Biochemist: The target is a DUF1883 domain-containing protein from Enterobacterales, and the binder is a nanobody.

The target sequence is: MTYTHQKIHLNTGDTVVIQSTHQCCAFLLCDADHASFLSGCEFAHSGFSGPIRSTPIQLRAPCTGMWNILLMFDNDQNDIKYSLSVV

The starting nanobody is: QVQLQESGGGLVQPGGSLRLSCTASESILSMLIVGWYRQISGKERELVARIFIAPDTLDYSDSVKGRFTITRDNTKNTVYLQMNSLKRGDTAVYYCNAHRLRDGELNDIWGQGTQVTVSS

Predicted starting complex, target first:
Amino acid sequence: MTYTHQKIHLNTGDTVVIQSTHQCCAFLLCDADHASFLSGCEFAHSGFSGPIRSTPIQLRAPCTGMWNILLMFDNDQNDIKYSLSVV
Amino acid sequence: QVQLQESGGGLVQPGGSLRLSCTASESILSMLIVGWYRQISGKERELVARIFIAPDTLDYSDSVKGRFTITRDNTKNTVYLQMNSLKRGDTAVYYCNAHRLRDGELNDIWGQGTQVTVSS
Repeated sequence: MTYTHQKIHLNTGDTVVIQSTHQCCAFLLCDADHASFLSGCEFAHSGFSGPIRSTPIQLRAPCTGMWNILLMFDNDQNDIKYSLSVV
Repeated sequence: QVQLQESGGGLVQPGGSLRLSCTASESILSMLIVGWYRQISGKERELVARIFIAPDTLDYSDSVKGRFTITRDNTKNTVYLQMNSLKRGDTAVYYCNAHRLRDGELNDIWGQGTQVTVSS
């Protein structure tokens, strides 16, 4: 399993749309929850989607601020491609 | 190193039930995902059921939905697979699997496997 991390500014109600070549799951995390994830501790999330066998994945920002988007992929293949957009 | 120990496999008649246990050498609350895979003879290892620990979300393969139930006991660091209405096609070696993040690295951990045989 592999994961990616991206930090992005979102406004309340913004929807992050994720397209991926592989089945994945996605987390929307505040900074504290992201720090807990990195430490291997129990962590919470403000949004979760997956594991989804088909895309797109959608996550909605509950409030304005900087958000951590974490994508996790079941596959260990090097050719994973994904896109992230805000609507 | 985290170690996973499976138990509960065995021989059962069609329509019967078994409960598999997987005990981790460390807290399962530190895992991202804990679950069960199986290898049917001559086939690739396939997902059976898993728990995403943080969101407490369950994922079942279509072939076991409604018959198998995955649960956990955090105080015993154990994940269970209750297998009901077993069919001959469920005969396989069942493996416990965990994904753990440690020091920024994602580790993939496997148990040794336990044989489940469904036969009359």

Which site are we looking at?

Structural biologist: A surface formed by strands, loops and a stretch of helix at target F37 and L38. The structures and binding outcomes here are all computed predictions, not measurements. Numbering runs sequentially along each chain, without an antibody scheme. Each trial mutates the best binder so far, the incumbent.

Biochemist: The first trial is A to P at position 54, in CDR2. The starting binder has no reliable placement on the target, so A54 has no known partners. Would proline tighten or loosen the grip?

Structural biologist: Loosen it, by prediction. The variant cannot be placed reliably either, so no contacts explain the result. The starting design stays.

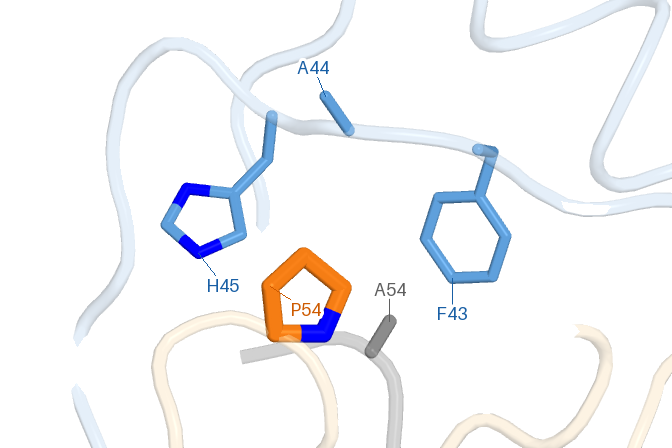
A to P at position 54 near target F43, A44 and H45, with the old side chain gray, the new one orange and target residues blue. In every panel, a dashed line is a polar contact in that particular model; the discussion ignores those that don't recur across predictions.

Biochemist: Next is H to M at position 99, in CDR3, again without known partners. Does it favour binding or disfavour it?

Structural biologist: Favours it greatly in the prediction, and M99 enters the incumbent. The binder now has a defined position, with M99 against target M1. A flexible, nonpolar side chain probably suits that methionine better than a polar ring does.

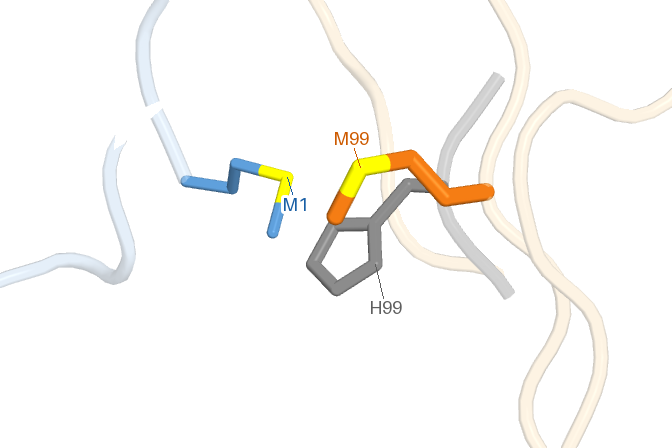
H to M at position 99, beside target M1.

Biochemist: Take L to R at position 29, in CDR1, with P to Y at position 55, in CDR2. L29 touches target E42, and P55 meets target F27, H45 and F48. Does the pair make a weaker binder?

Structural biologist: Yes, far weaker as modelled, so both are dropped. No dependable complex remains. Tyrosine may be too bulky for that aromatic patch, but either mutation could be responsible.

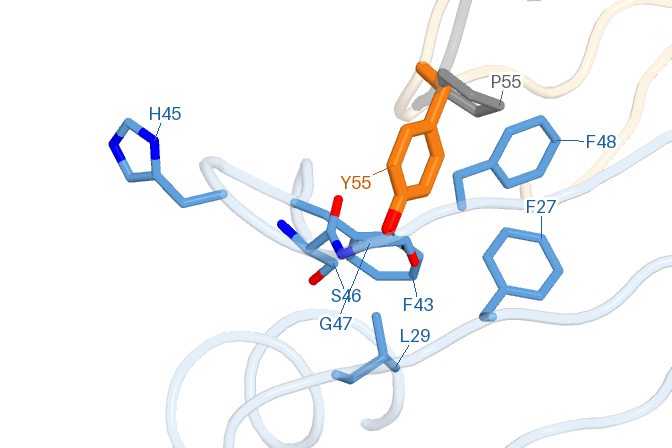
P to Y at position 55, among target residues including F27, H45 and F48.

Biochemist: Now L to Y at position 32, in CDR1, and L to V at position 101, in CDR3. L32 rests on target F37 and F43, and L101 on target Y3, F37 and L38. Would these tighten or loosen the grip?

Structural biologist: Loosen it sharply, the prediction says, and the incumbent holds. The binder's placement becomes uncertain. Adding a hydroxyl and shortening a leucine could each disturb this hydrophobic cluster.

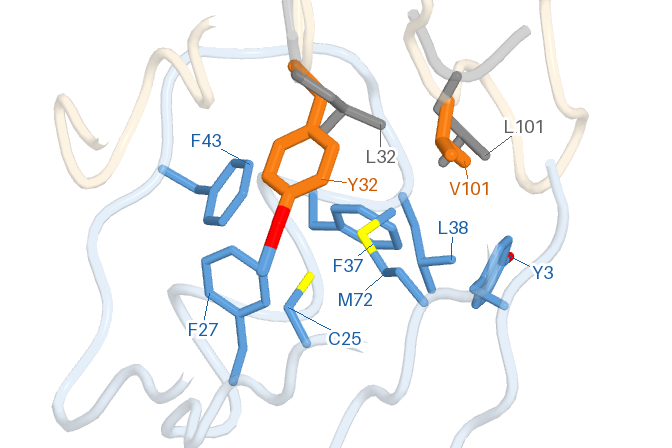
L to Y at position 32 and L to V at position 101, with target Y3, F37, L38 and F43.

Biochemist: Does P to S at position 55, against target F27, H45 and F48, favour binding or disfavour it?

Structural biologist: Disfavours predicted binding heavily, so serine is not kept. The binder loses its defined position, perhaps because a hydroxyl gives up water there without finding a good hydrogen-bond partner.

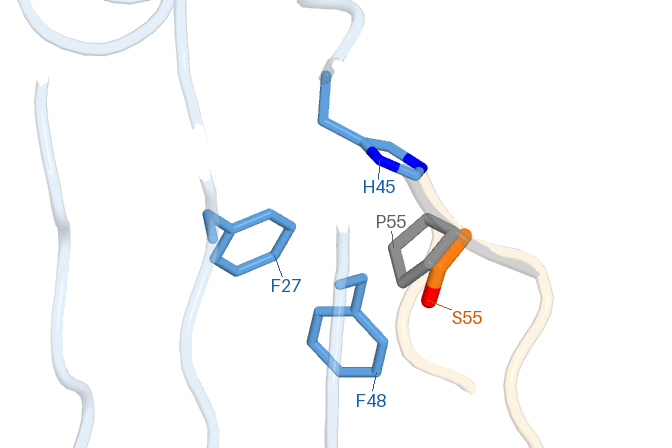
P to S at position 55, laid onto the earlier design's pose beside target F27, H45 and F48.

Biochemist: Does P to A at position 55, facing those same residues, make the binder weaker?

Structural biologist: No, it is predicted to be stronger, and A55 is carried forward. Alanine keeps target F27 and F48 but not H45, while binder A54 gains contact with F27. A small nonpolar residue without proline's backbone constraint may let the loop settle better.

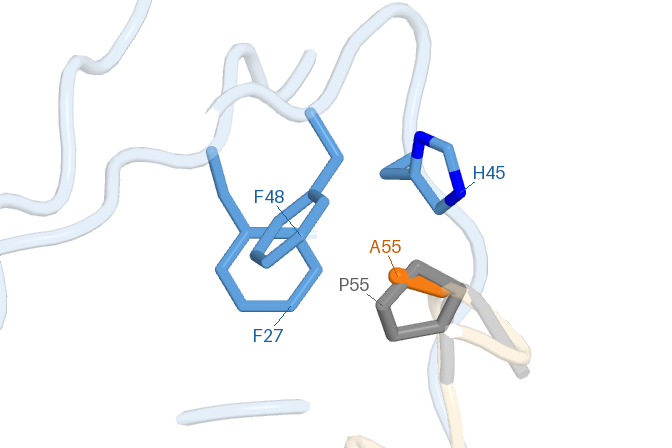
P to A at position 55, with target F27, H45 and F48.

Biochemist: Would L to F at position 101, where leucine meets target Y3, F37 and L38, tighten or loosen the grip?

Structural biologist: Neither, likely: predicted binding is about the same, and the incumbent stays. Phenylalanine reaches the same residues, suggesting that the ring fits but adds little.

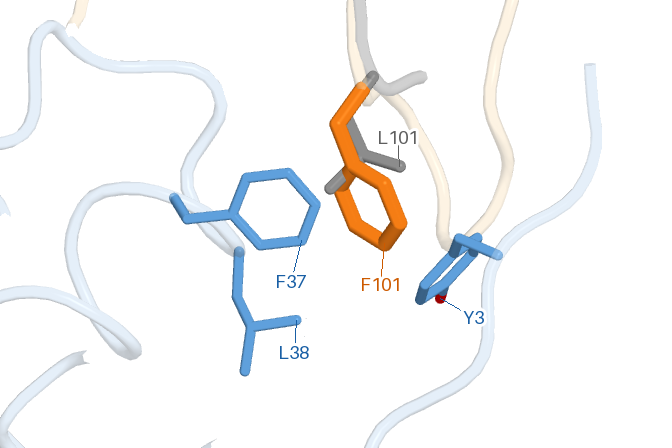
L to F at position 101, with target Y3, F37 and L38.

Biochemist: In CDR2, consider R to Y at position 50 with T to M at position 57. R50 forms a salt bridge with target D74, and T57 touches target F48. Do they favour binding or disfavour it?

Structural biologist: Disfavour it strongly, as computed, and neither is kept. No trustworthy arrangement emerges. Tyrosine cannot supply the positive charge, a plausible cause, though methionine may contribute.

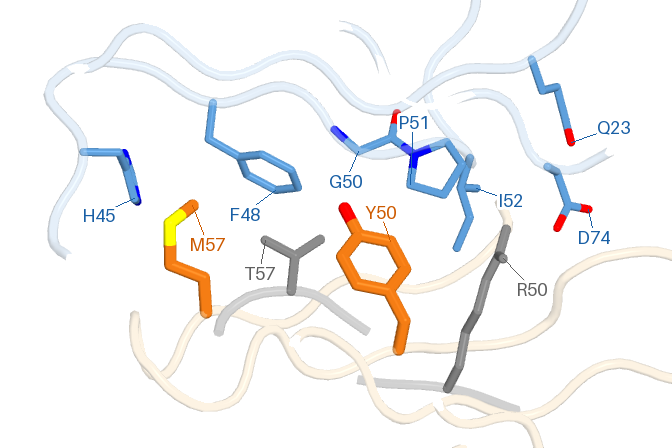
R to Y at position 50 and T to M at position 57, with target F48, P51 and D74.

Biochemist: Does T to V at position 57, beside target F48, weaken the binder?

Structural biologist: No, predicted binding is essentially unchanged, and T57 stays. The similarly shaped valine also touches F48, so threonine's hydroxyl seems dispensable.

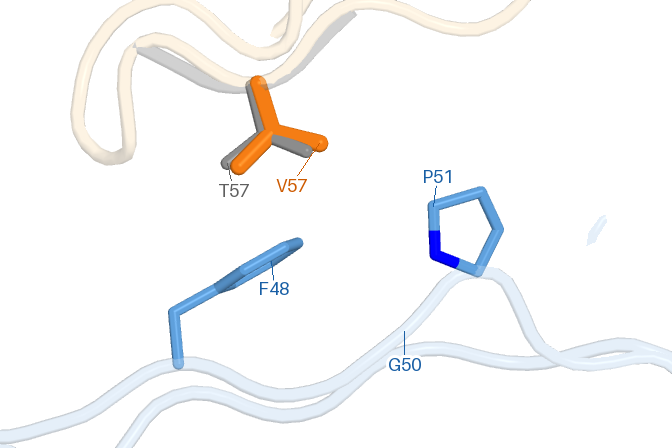
T to V at position 57, with target F48, G50 and P51.

Biochemist: Would L to H at position 32, where leucine contacts target F37 and F43, tighten or loosen the grip?

Structural biologist: Loosen it greatly in the model, so L32 remains. Histidine touches both rings too, so the contacts alone don't explain the loss. Burying its polar nitrogens may be costly.

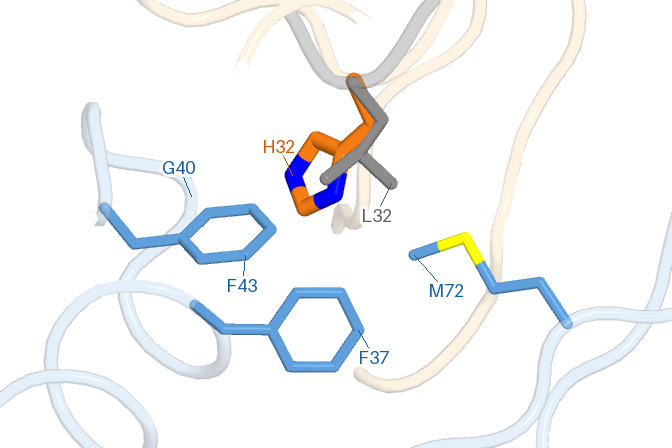
L to H at position 32, with target F37, G40, F43 and M72.

Biochemist: Next come L to E at position 29 and L to Y at position 106, in CDR3. L29 lies against target E42, and L106 against target M1, T2 and Y3. Is binding favoured or disfavoured?

Structural biologist: Strongly disfavoured, by prediction, and the incumbent stands. The binder can no longer be placed with confidence. Glutamate might repel E42, or tyrosine might crowd the target's N-terminus; this trial cannot separate them.

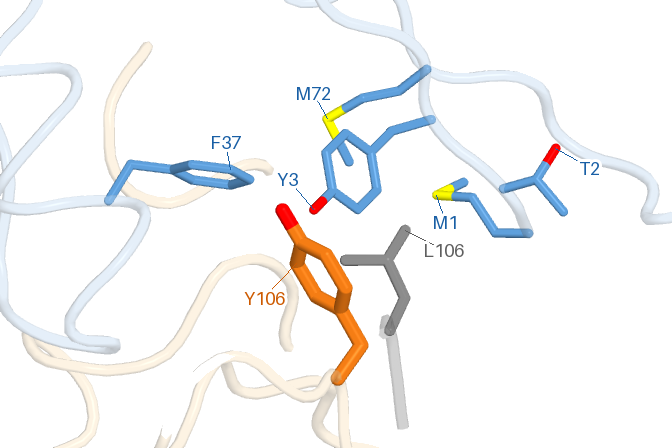
L to Y at position 106, laid onto the earlier design's pose beside target M1, T2 and Y3.

Biochemist: Does L to M at position 32, next to target F37 and F43, make a weaker binder?

Structural biologist: Yes, weaker as modelled, so leucine stays. Methionine keeps both contacts and adds target M72, while binder L106 loses target T2. The longer, more flexible chain may fit less snugly despite reaching further.

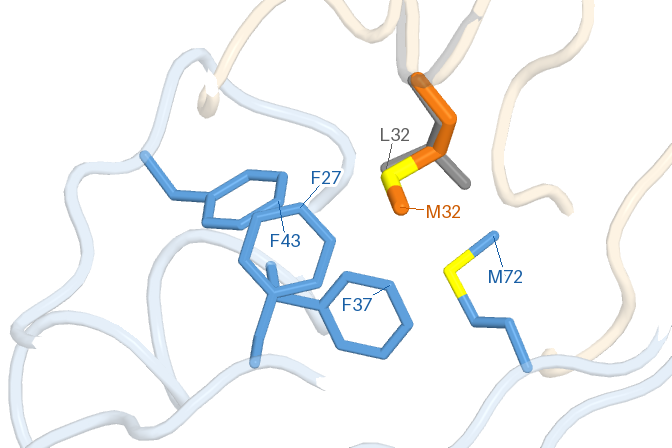
L to M at position 32, with target F27, F37, F43 and M72.

Biochemist: Would L to V at position 106, where leucine covers target M1, T2 and Y3, tighten or loosen the grip?

Structural biologist: Probably neither, according to the prediction, and L106 stays. Valine retains M1 and Y3 but misses T2, which suggests that contact matters little.

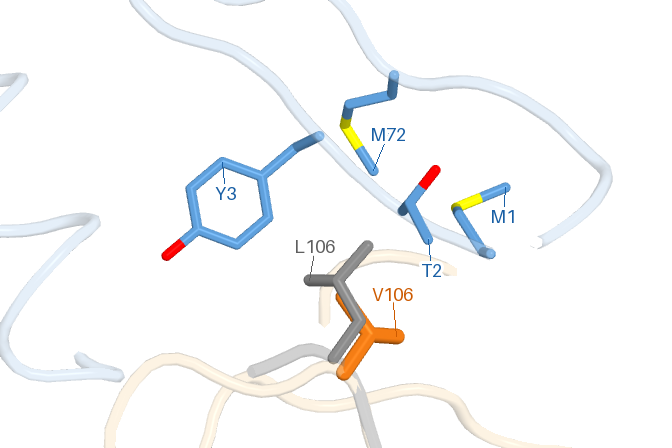
L to V at position 106, with target M1, T2, Y3 and M72.

Biochemist: Now L to F at position 101 comes with E to K at position 105, also in CDR3. L101 touches target Y3, F37 and L38, while E105 has no consistent partner. Does the pair favour binding or disfavour it?

Structural biologist: Favours it in the prediction, and both join the incumbent. F101 keeps leucine's partners, and K105 makes no lasting contact. Binder S30 gains target C41, and binder L32 gains target M72 while losing F37. Phenylalanine alone changes little, so lysine or the combination seems responsible. An effect on loop shape or overall charge is possible, but the contacts don't settle it.

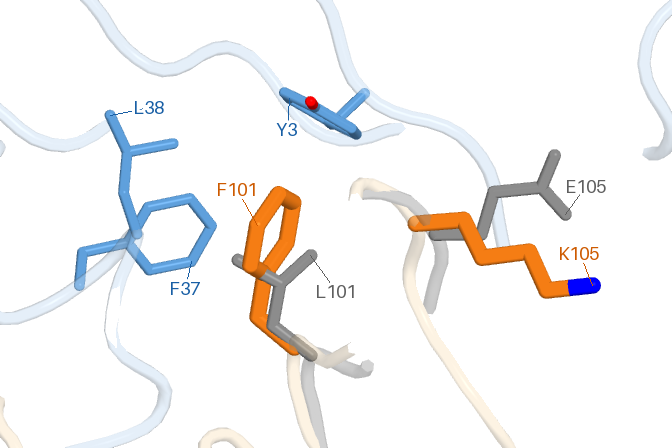
L to F at position 101 and E to K at position 105, with target Y3, F37 and L38.

Biochemist: Does D to E at position 59, in CDR2, where aspartate leans on target P51, weaken the binder?

Structural biologist: Yes, it is predicted to be far weaker, and D59 stays. Glutamate keeps P51 and adds a hydrogen bond to target Q23, but brings its negative charge close to target D74. That repulsion probably outweighs the new bond.

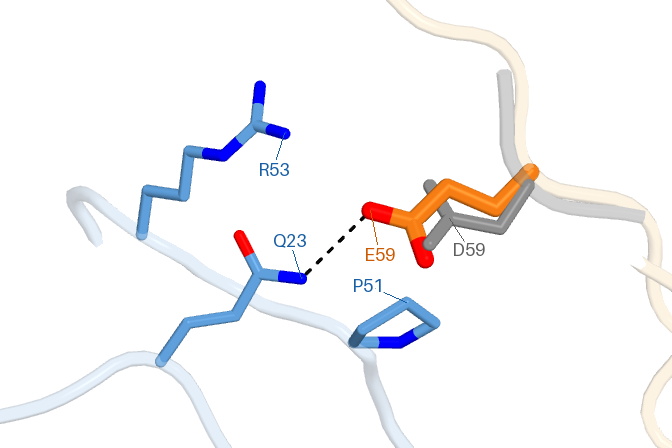
D to E at position 59, with target Q23, P51 and R53.

Biochemist: Would R to N at position 50, the salt-bridge partner of target D74, tighten or loosen the grip?

Structural biologist: Loosen it severely, as computed, so R50 stays. There is no reliable complex to inspect. Asparagine is short and neutral, and this lone mutation supports the idea that the salt bridge is an anchor.

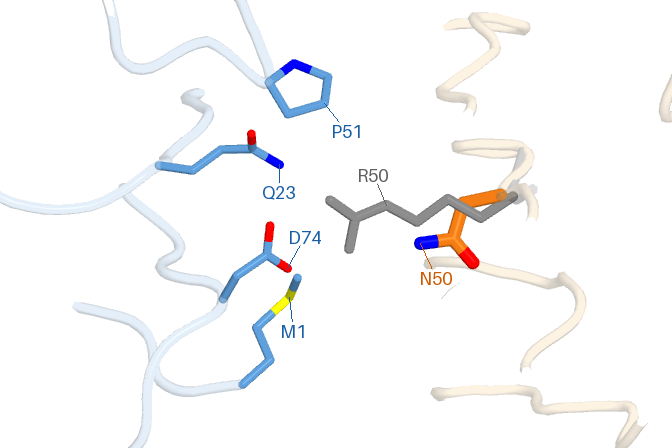
R to N at position 50, laid onto the earlier design's pose near target Q23, P51 and D74.

Biochemist: Consider L to W at position 32 with F to I at position 101. In this incumbent, L32 meets target F27, F43 and M72, and F101 meets target Y3, F37 and L38. Do they favour binding or disfavour it?

Structural biologist: Disfavour it greatly in the model, and both are dropped. W32 adds target Y3 and F37 to leucine's contacts. I101 keeps the same partners and makes a backbone-to-backbone hydrogen bond with target G40. However, binder L106 loses Y3. Tryptophan may crowd its neighbours, though neither mutation is isolated.

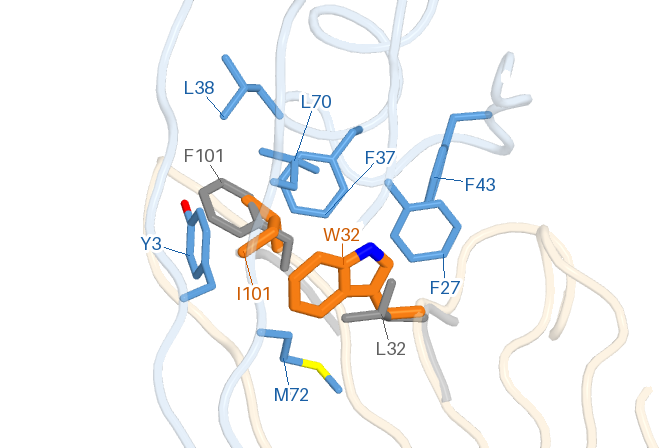
L to W at position 32 and F to I at position 101, with target Y3, F27, F37, L38, F43 and M72.

Biochemist: What about L to I at position 32 with R to H at position 50? L32 touches target F27, F43 and M72, and R50 pairs with target D74. Is the binder weaker?

Structural biologist: Yes, far weaker by prediction, and the incumbent holds. I32 touches target F37 and M72 but loses F27 and F43, while H50 finds no stable partner. Losing the salt bridge fits the other arginine replacements, although isoleucine's different branching may also hurt.

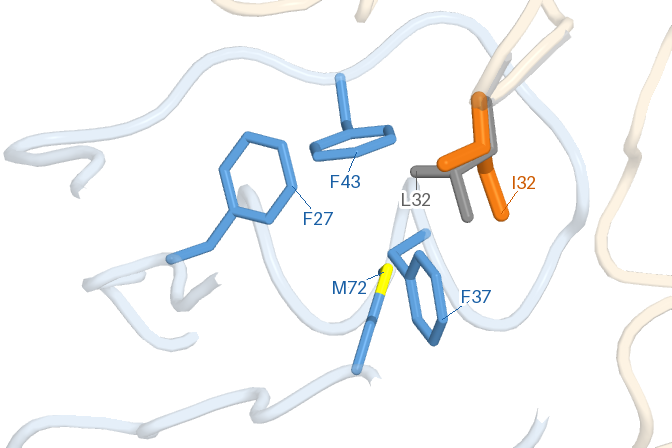
L to I at position 32, with target F27, F37, F43 and M72.

Biochemist: Would A to G at position 55, where alanine sits against target F27 and F48, tighten or loosen the grip?

Structural biologist: Loosen it greatly, the model suggests, so A55 stays. Glycine only grazes F48, and other contacts shift. Binder A54 trades target F43 for F48, binder T57 trades F48 for target P51, binder D59 loses P51, and binder L32 regains target F37. Alanine's methyl group probably both fills space and steadies the loop.

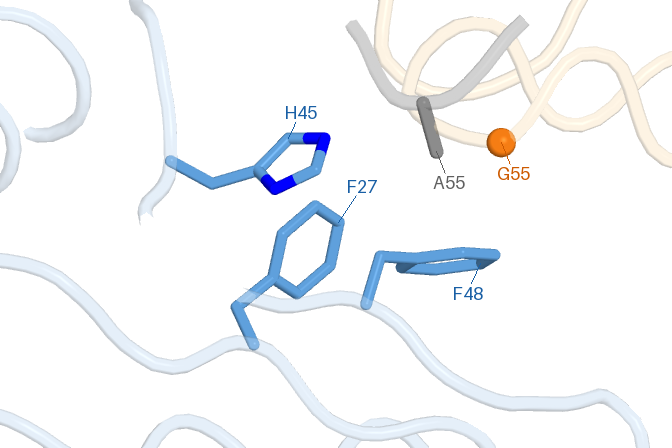
A to G at position 55, with target F27, H45 and F48.

Biochemist: Which design is best overall?

Structural biologist: The one carrying P to A at position 55, H to M at position 99, L to F at position 101 and E to K at position 105. Its predicted binding is far better than the starting design's, and its interface is confidently modelled.

Its sequence is: QVQLQESGGGLVQPGGSLRLSCTASESILSMLIVGWYRQISGKERELVARIFIAADTLDYSDSVKGRFTITRDNTKNTVYLQMNSLKRGDTAVYYCNAMRFRDGKLNDIWGQGTQVTVSS

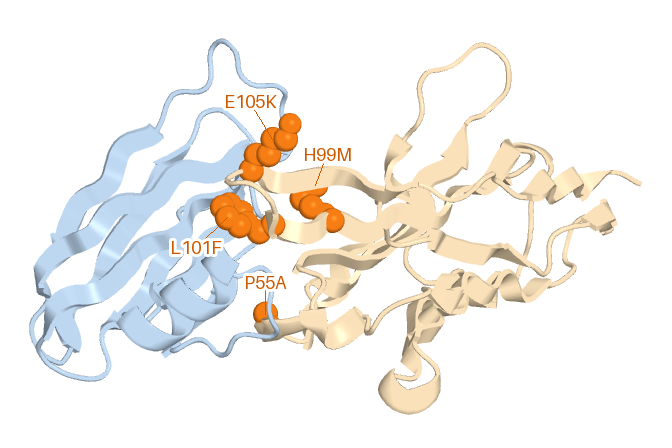
The whole final complex, with the target pale blue, the binder pale orange and side chains that differ from the start as orange spheres.

Biochemist: So what does this target want from a binder?

Structural biologist: The predictions favour closely fitted nonpolar contacts plus a salt bridge. In CDR3, they favour methionine at 99 against target M1, leucine or phenylalanine at 101 against target Y3, F37 and L38, and leucine or valine at 106 against M1 and Y3. Binder F101 does best alongside K105, for unclear reasons.

In CDR1, they favour leucine at 32 against target F27, F43 and M72. Binder L29, S30 and I33 touch target E42, C41 and M1 respectively, though their individual importance is untested.

In CDR2, they favour arginine at 50 for target D74, alanine at 55 against target F27 and F48, threonine or valine at 57, and the short aspartate at 59. Binder F52, never varied, covers target C25, F48 and P51, while binder A54 touches target F27 and F43 and makes a backbone hydrogen bond to target H45.

They argue against replacing binder R50, putting polar side chains at 32 or 55, trimming 55 to glycine, or extending a negative charge towards target D74. Extra contacts alone do not improve predicted binding here; size, polarity and charge appear to need to fit as well.